# A nanobody interface with dihydrofolate reductase

The starting design is a nanobody that sits on dihydrofolate reductase from Entomoplasmatales mainly through its CDR3 loop, with CDR2 alongside. None of these binders has been made or assayed, so all structures and outcomes are computed.

Target: MIKMIWAQTSDSVIGKDNALPWSIKEEMQHFRSTTLNQNVLMGGKTFESMNYKGLPNRVNYVLTRDPNKYNAYASENLIFVTDKKSIIGQFKNNQNKDIYIIGGSQVYDLFFDDCDEIIRTIIKGQFEGNVYIKNFNYNNFDKINIVEKEHFYVEYMSRRK

Starting nanobody: AVQLQASGGGFVQPGGSLRLSCAASGFTFSNQAMGWFRQAPGKEREFVSAILSTGSVTYYADSVKGRFTISRDNSKNTVYLQMNSLRAEDTATYYCAAGSGNKFYIMEEEGYDYWGQGTQVTVSS

A model of the two together, with the target as the first chain:
């Protein structure tokens, strides 16, 4: 399945430059535990902001128009792809393999119509930022679970078939 | 060789202040995030604060927010932790660390590649 995971404020902030504008350890732990030992997909700018490293203990896919820029980094756990077709072919409608889209904003936009599930955190409180999640149309999704925490809550949404 | 030398620890009464410094060498300081962690005896090492390479973005653990201020001077390859309104529970060895600034790990030990030896802070009456 293709899944998308992010954290936002109620006013759709997901980042400030290449950083999170909030400091919530339990939310970072939620992201890590959800994606641990999974396939993850990120954009080239997100990969570069992580100092050209994938997340440990995951299979990292990096979507880039110029894979030659990163040839020296490729490994069995760090894979460069040039379009979404290979990701859709491997993971869409595949109940045995999941991939988590982890950003940035343009990669969420690119995969929204193809994703099967969304796991979004809503951060409580006000935080200023300059990177936003698009205001997607969720009419074809059901909220299948909500997990409440002190500083945030997590919405689990599944696309209706 | 990468070196991170933390200093400025000592004994202080509750309500007092200390300023920690961490001098860095052996890497390009201006492109690294810097963090402070602390470990009390018998406890796991915990995140205190972090500052990204430009100095414009900072992070704090809830337990120190509003009392501690992280800053950096890239011309001196030094990160600072100003600790105000100190409490007995702030007693720990404080470690500075350097890493990439990965937003998924900025508050975790795994986000940091280089570590100092630490400086002792003791808050007691």
């Amino acid at each position: 399945m293709i899944k998308m995971i992010w954290a936002q404020t109620s006013d759709s902030v997901i980042g400030k430059d290449n950083a999170l504008p909030w400091s919530i350890k339990e939310e970072m732990q939620h992201f890590r535990s959800t994606t641990l030992n999974q396939n993850v997909l990120m954009g080239g700018k997100t990969f570069e902001s992580m100092n050209y490293k994938g997340l440990p203990n995951r299979v990292n896919y990096v979507l880039t128009r110029d894979p030659n820029k990163y040839n020296a980094y490729a490994s069995e756990n760090l894979i460069f792809v040039t379009d979404k077709k290979s990701i859709i072919g491997q993971f869409k409608n595949n109940q045995n393999k999941d991939i988590y889209i982890i950003g940035g904003s343009q990669v969420y936009d690119l995969f929204f119509d193809d994703c099967d599930e969304i796991i979004r955190t809503i951060i409580k409180g006000q935080f200023e930022g300059n990177v936003y999640i698009k205001n997607f149309n969720y009419n074809n999704f059901d909220k299948i679970n909500i997990v409440e925490k002190e500083h945030f809550y997590v919405e689990y949404m599944s696309r209706r078939k | 060789a990468v070196q991170l030398q933390a200093s400025g620890g000592g004994f202080v009464q509750p309500g007092g202040s200390l300023r920690l410094s961490c001098a860095a060498s052996g890497f390009t300081f201006s492109n690294q995030a810097m963090g402070w962690f602390r470990q009390a005896p018998g406890k796991e090492r915990e995140f205190v604060s972090a500052i990204l390479s430009t100095g414009s973005v900072t992070y704090y653990a809830d337990s120190v927010k509003g009392r501690f201020t992280i800053s950096r001077d890239n011309s001196k390859n030094t990160v600072y932790l100003q600790m105000n309104s100190l409490r007995a529970e702030d007693t720990a060895t404080y470690y500075c660390a350097a890493g990439s600034g990965n937003k998924f790990y900025i508050m975790e030990e795994e986000g940091y590649d280089y570590w100092g030896q630490g400086t002792q802070v003791t808050v007691s009456s």

Numbering runs sequentially along each chain. The binder's Phe104 and Tyr105 cover a largely hydrophobic patch around target Phe31, Met50 and Leu55. Nearby, acidic CDR3 residues pair with target Arg32 and Lys53, while CDR2 rests against the target loop bearing Ala19 and Leu20.

## The hydrophobic patch and its rim

What does L52Y+Y59F+F104V do? Binder Leu52 grazes target Ala19, Tyr59 hydrogen-bonds to the target's Leu20 backbone, and Phe104 lies against target Phe31, Met50, Leu55 and Ile102. By the model, this variant is far less likely to bind than the start. It has no reliable pose. A smaller hydrophobic side chain and a missing hydroxyl may both contribute.

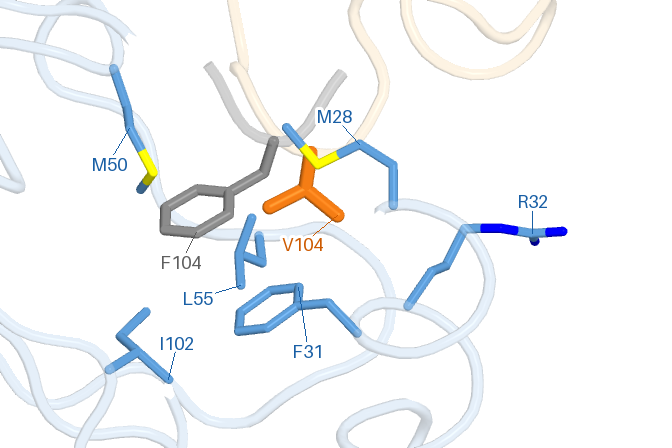
F104V near target Phe31, Met50 and Leu55, with the old side chain gray, the new one orange and target residues blue. The close-ups each come from a single predicted structure, whose polar contacts are dashed; only those that persist from model to model count as bonds in the text.

How does F104W fare on that same patch? The variant is more likely to bind, by the model, and becomes the running best. Trp104 keeps the phenylalanine's partners and adds a backbone hydrogen bond with target Arg32, although binder Met107 leaves target Ser23. The broader ring probably covers the patch more fully.

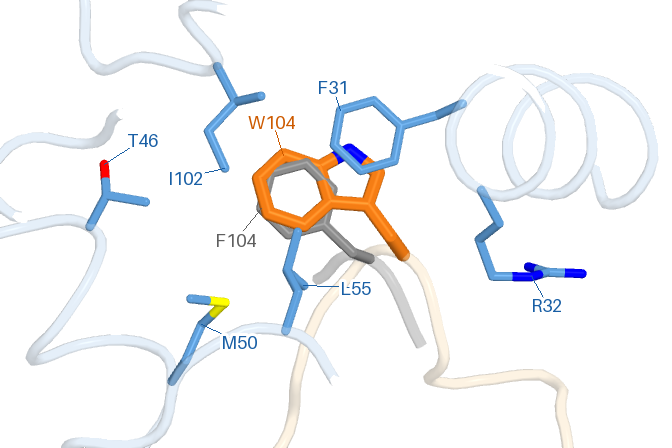
F104W among target Phe31, Arg32, Met50 and Leu55.

What happens with D113E, which lengthens the binder aspartate paired with target Lys53? Predicted binding is about as likely as before, and the running best stays. Glu113 forms the same salt bridge, suggesting that either length serves. Elsewhere, binder Ile106 loses target Met28, and binder Glu108 its bridge to target Lys25.

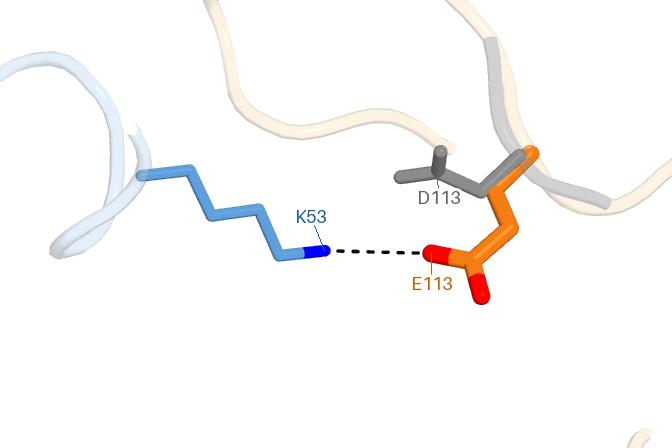
D113E beside target Lys53.

## CDR3 and the neighboring CDR2

Where does K103P+W104Y+Y105A lead? Binder Lys103 rests on target Ala19 and Leu20, and Trp104 occupies the patch. Binder Tyr105 lies against target Arg32, Leu55, Pro56 and Arg58, hydrogen-bonding to the last. The model finds this variant far less likely to bind than the running best and cannot place it confidently. Removing the Tyr105 ring is a plausible cause, but the mutations cannot be separated.

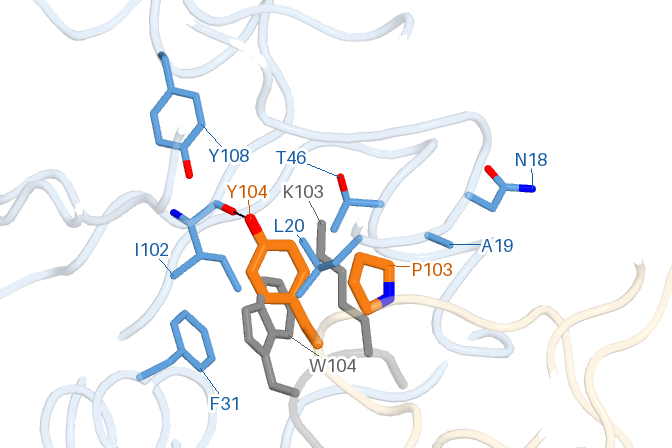
W104Y and K103P near target Ala19, Leu20 and Phe31.

What about K103I+Y105F, which replaces the lysine on target Ala19 and Leu20 and removes the hydroxyl from the tyrosine bonded to target Arg58? Binding becomes far less likely in the prediction, and no clear pose emerges. The hydroxyl may matter, or branched isoleucine may fit poorly where flexible lysine lies.

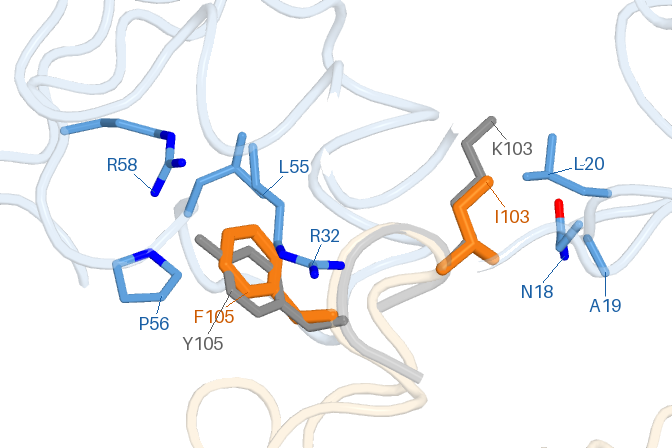
Y105F and K103I with target Ala19, Leu20 and Arg58.

How does W104K, replacing the ring on target Phe31, Met50, Leu55 and Ile102, compare? By the model it is far less likely to bind, with no settled pose. This lone mutation implicates position 104 directly: lysine probably loses the ring's packing and brings a charge into greasy surroundings.

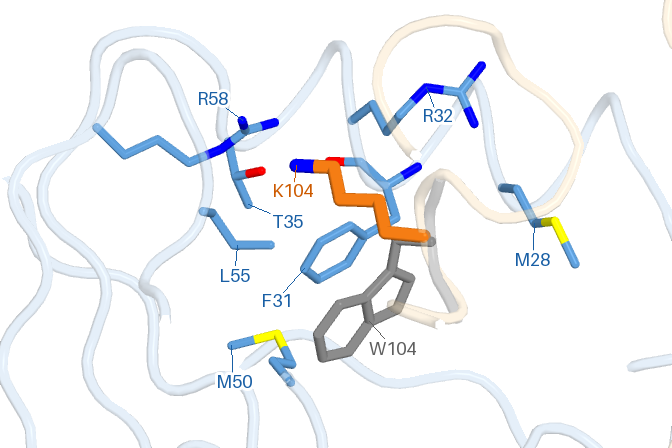
W104K laid onto the earlier design's pose, near target Phe31, Met50 and Leu55.

What follows from Y59E+Y105T? In the running best, binder Tyr59 touches target Ser23 and Met28, while Tyr105 reaches from target Arg32 to Arg58. The variant is predicted to be far less likely to bind, and its placement is uncertain. Giving up both aromatic rings presumably removes too much packing surface.

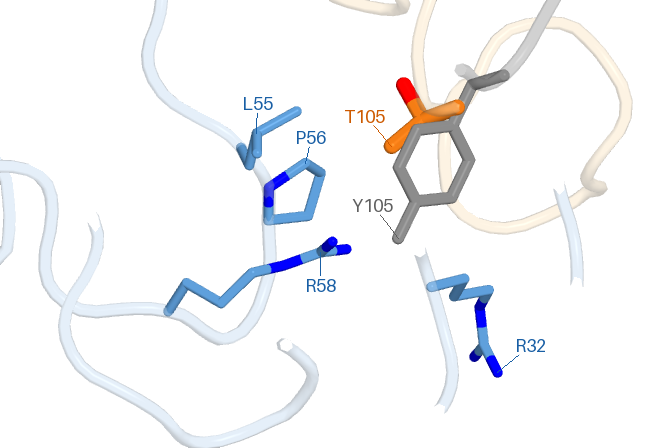
Y105T beside target Arg32, Leu55, Pro56 and Arg58.

What is the effect of K103W+M107E? Binder Lys103 contacts target Ala19 and Leu20, and binder Met107 contacts target Lys25 and Met28. The model rates binding far less likely and offers no dependable pose. Tryptophan may crowd the target loop, or glutamate may suit the target's methionine poorly despite the nearby lysine.

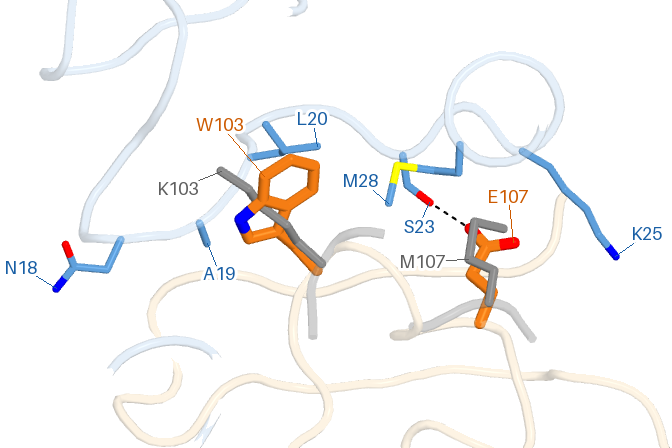
K103W and M107E with target Ala19, Leu20, Lys25 and Met28.

## Around target Met50 and Lys53

How does V57I+N102F+Y105D turn out? Binder Val57 touches target Ala19, Asn102 touches target Met50, and Tyr105 bonds to target Arg58. This variant is far less likely to bind, by the model, so the running best still carries only F104W. With no trustworthy pose, the cause is unclear, though the Tyr105 ring is again missing.

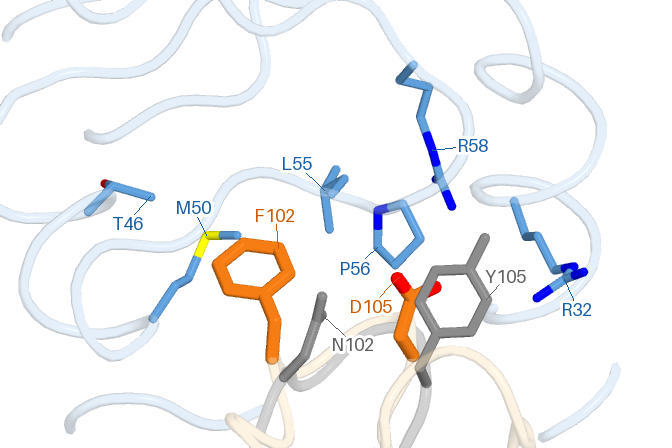
Y105D and N102F near target Arg32, Met50, Leu55 and Arg58.

What does N102F+W104Y do, changing the asparagine on target Met50 and the tryptophan in the patch? The model makes this variant more likely to bind, and it becomes the running best. Binder Phe102 takes over target Phe31, Met50 and Leu55. Binder Tyr104 now meets target Leu20, Met28 and Phe31 and keeps the backbone bond with Arg32, while binder Glu108 loses its bridge to target Lys25.

Two rings apparently cover more hydrophobic surface than one. Each mutation appears earlier in a poor variant lacking Tyr105, so a combination's result need not describe its parts.

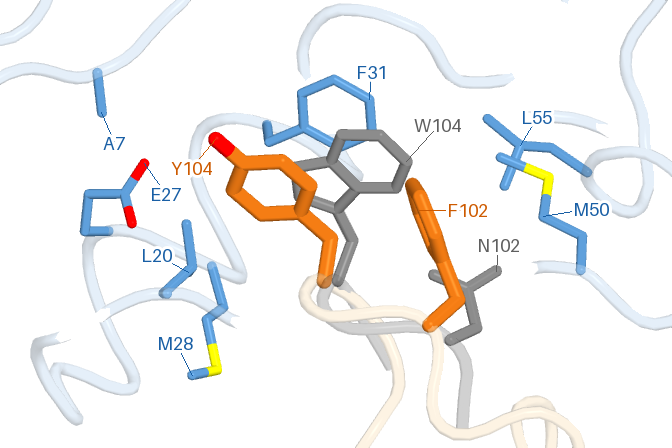
W104Y and N102F among target Leu20, Met28, Phe31 and Met50.

What comes of N31R+L52T+D113E? Binder Asn31 has no lasting target contact, Leu52 brushes target Ala19, and Asp113 touches and pairs with target Lys53. Predicted binding is more likely, and all three mutations enter the running best.

Binder Arg31 still lacks a steady partner, Thr52 still brushes target Ala19, and Glu113 keeps the salt bridge. These contacts do not explain the gain, but CDR2 may sit better: its Ser56 bonds to target Asp17, Val57 reaches target Lys16, and Tyr59 bonds to the target's Leu20 backbone.

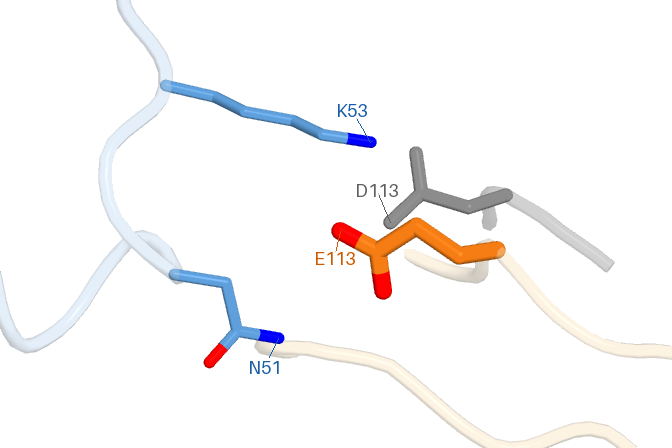
D113E near target Asn51 and Lys53.

## Between target Arg32 and Arg58

How does F102Y+Y105D fare? Binder Phe102 now lies on target Met50 and Leu55, while Tyr105 covers target Arg32, Leu55 and Pro56 and bonds to Arg58. By the model, the variant is far less likely to bind than the running best.

Binder Tyr102 stays on the patch, and Asp105 forms a salt bridge with target Arg32 but loses the tyrosine's other partners. Binder Tyr104 gains a hydrogen bond to target Glu27 and loses its backbone bond with Arg32. The new polar contacts seem unable to replace the ring's packing.

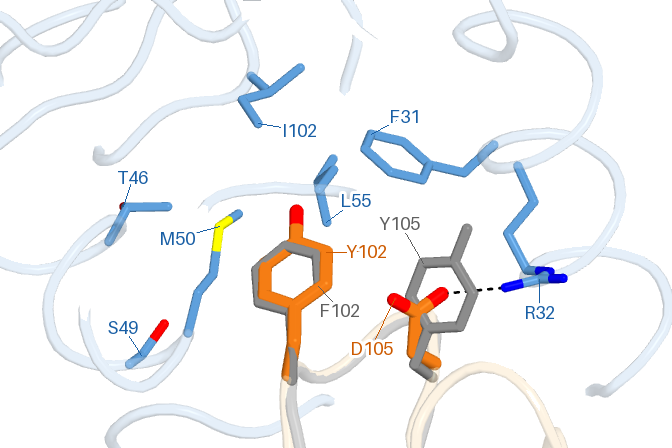
F102Y and Y105D with target Phe31, Arg32, Met50 and Leu55.

What if F102I+Y105Q replaces those same rings beside target Leu55? Binding is again far less likely in the model. The binder's Ile102 makes no lasting contact, and its Gln105 only skims target Leu55 and Pro56. Neither side chain appears to supply the broad surface of a ring.

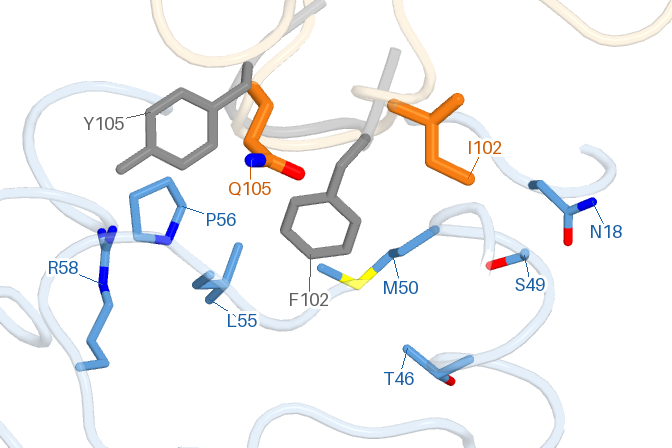
Y105Q and F102I near target Met50, Leu55, Pro56 and Arg58.

What happens with Y105G+E108D+E109P? Binder Tyr105 and Glu108 both lie against target Arg32, the glutamate forming a salt bridge, while binder Glu109 has no regular partner. The model judges the variant far less likely to bind and finds no convincing pose. The lost ring, shorter acid and altered backbone flexibility could each contribute.

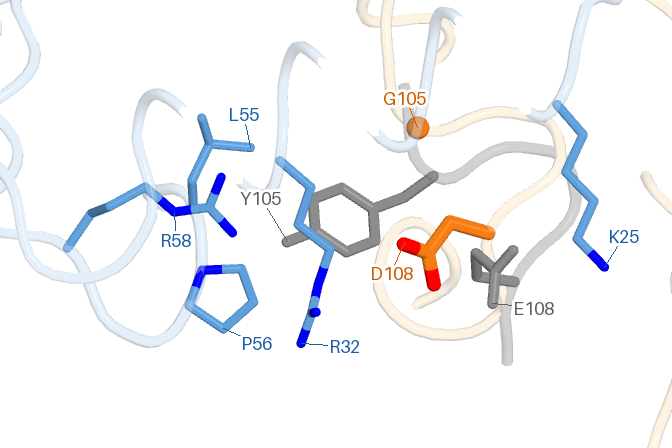
Y105G and E108D beside target Lys25, Arg32 and Arg58.

## The target loops at Asn51 and Ala19

Where does Q32Y+S100G+K103P lead? Binder Gln32 hydrogen-bonds to target Asn51, Ser100 touches target Met50 and Asn51, and Lys103 rests on target Ala19 and Leu20. The variant is less likely to bind, by the model, and is not carried forward. Binder Pro103 keeps the lysine's partners, but Tyr32 touches target Asn51 without the hydrogen bond, and Gly100 only grazes that region. A looser hold there may explain the decline.

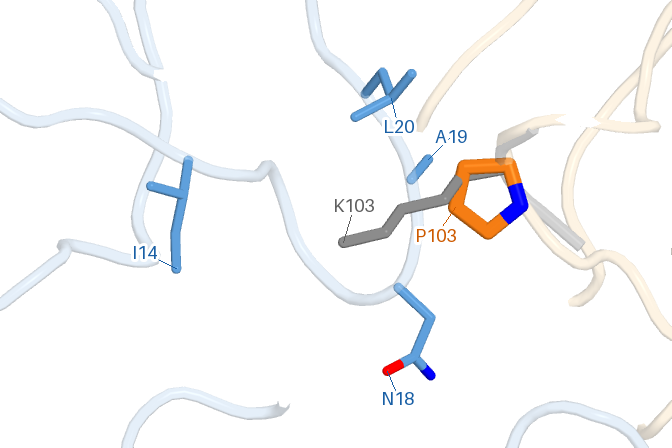
K103P near target Asn18, Ala19 and Leu20.

## The whole interface

The overall best design carries N31R+L52T+N102F+F104Y+D113E relative to the start. By the model it is far more likely to bind than the start, and its interface is predicted with confidence.

Final nanobody: AVQLQASGGGFVQPGGSLRLSCAASGFTFSRQAMGWFRQAPGKEREFVSAITSTGSVTYYADSVKGRFTISRDNSKNTVYLQMNSLRAEDTATYYCAAGSGFKYYIMEEEGYEYWGQGTQVTVSS

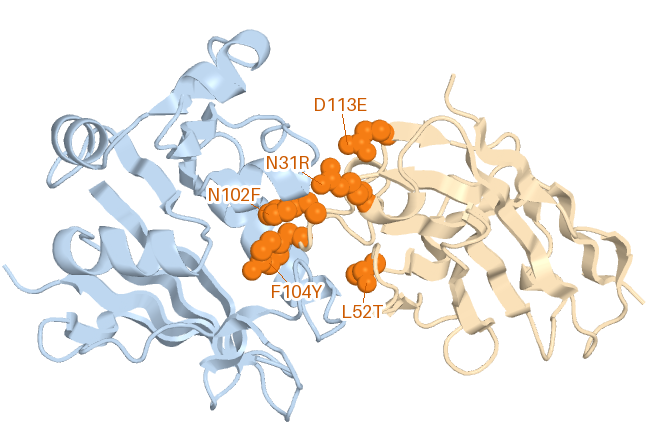
The final complex, with the target pale blue, the binder pale orange and side chains that differ from the start as orange spheres.

The predictions favor an aromatic core in CDR3. Binder Phe102 covers target Met50 and Leu55, and binder Tyr104 covers target Leu20, Met28 and Phe31. Binder Tyr105 lies on target Arg32, Leu55 and Pro56 while bonding to Arg58. Every variant replacing it fares far worse, although none changes it alone.

Around that core, they favor acids at binder positions 108 and 113, facing target Arg32 and Lys53, and hydrophobic binder Ile106 and Met107 on target Met28. They also favor keeping binder Lys103 against the target's Ala19 loop, with hydrogen-bonding side chains at binder positions 32, 56 and 59. They argue against a charge at position 104, against shrinking the core rings, and against trading ring packing for a salt bridge.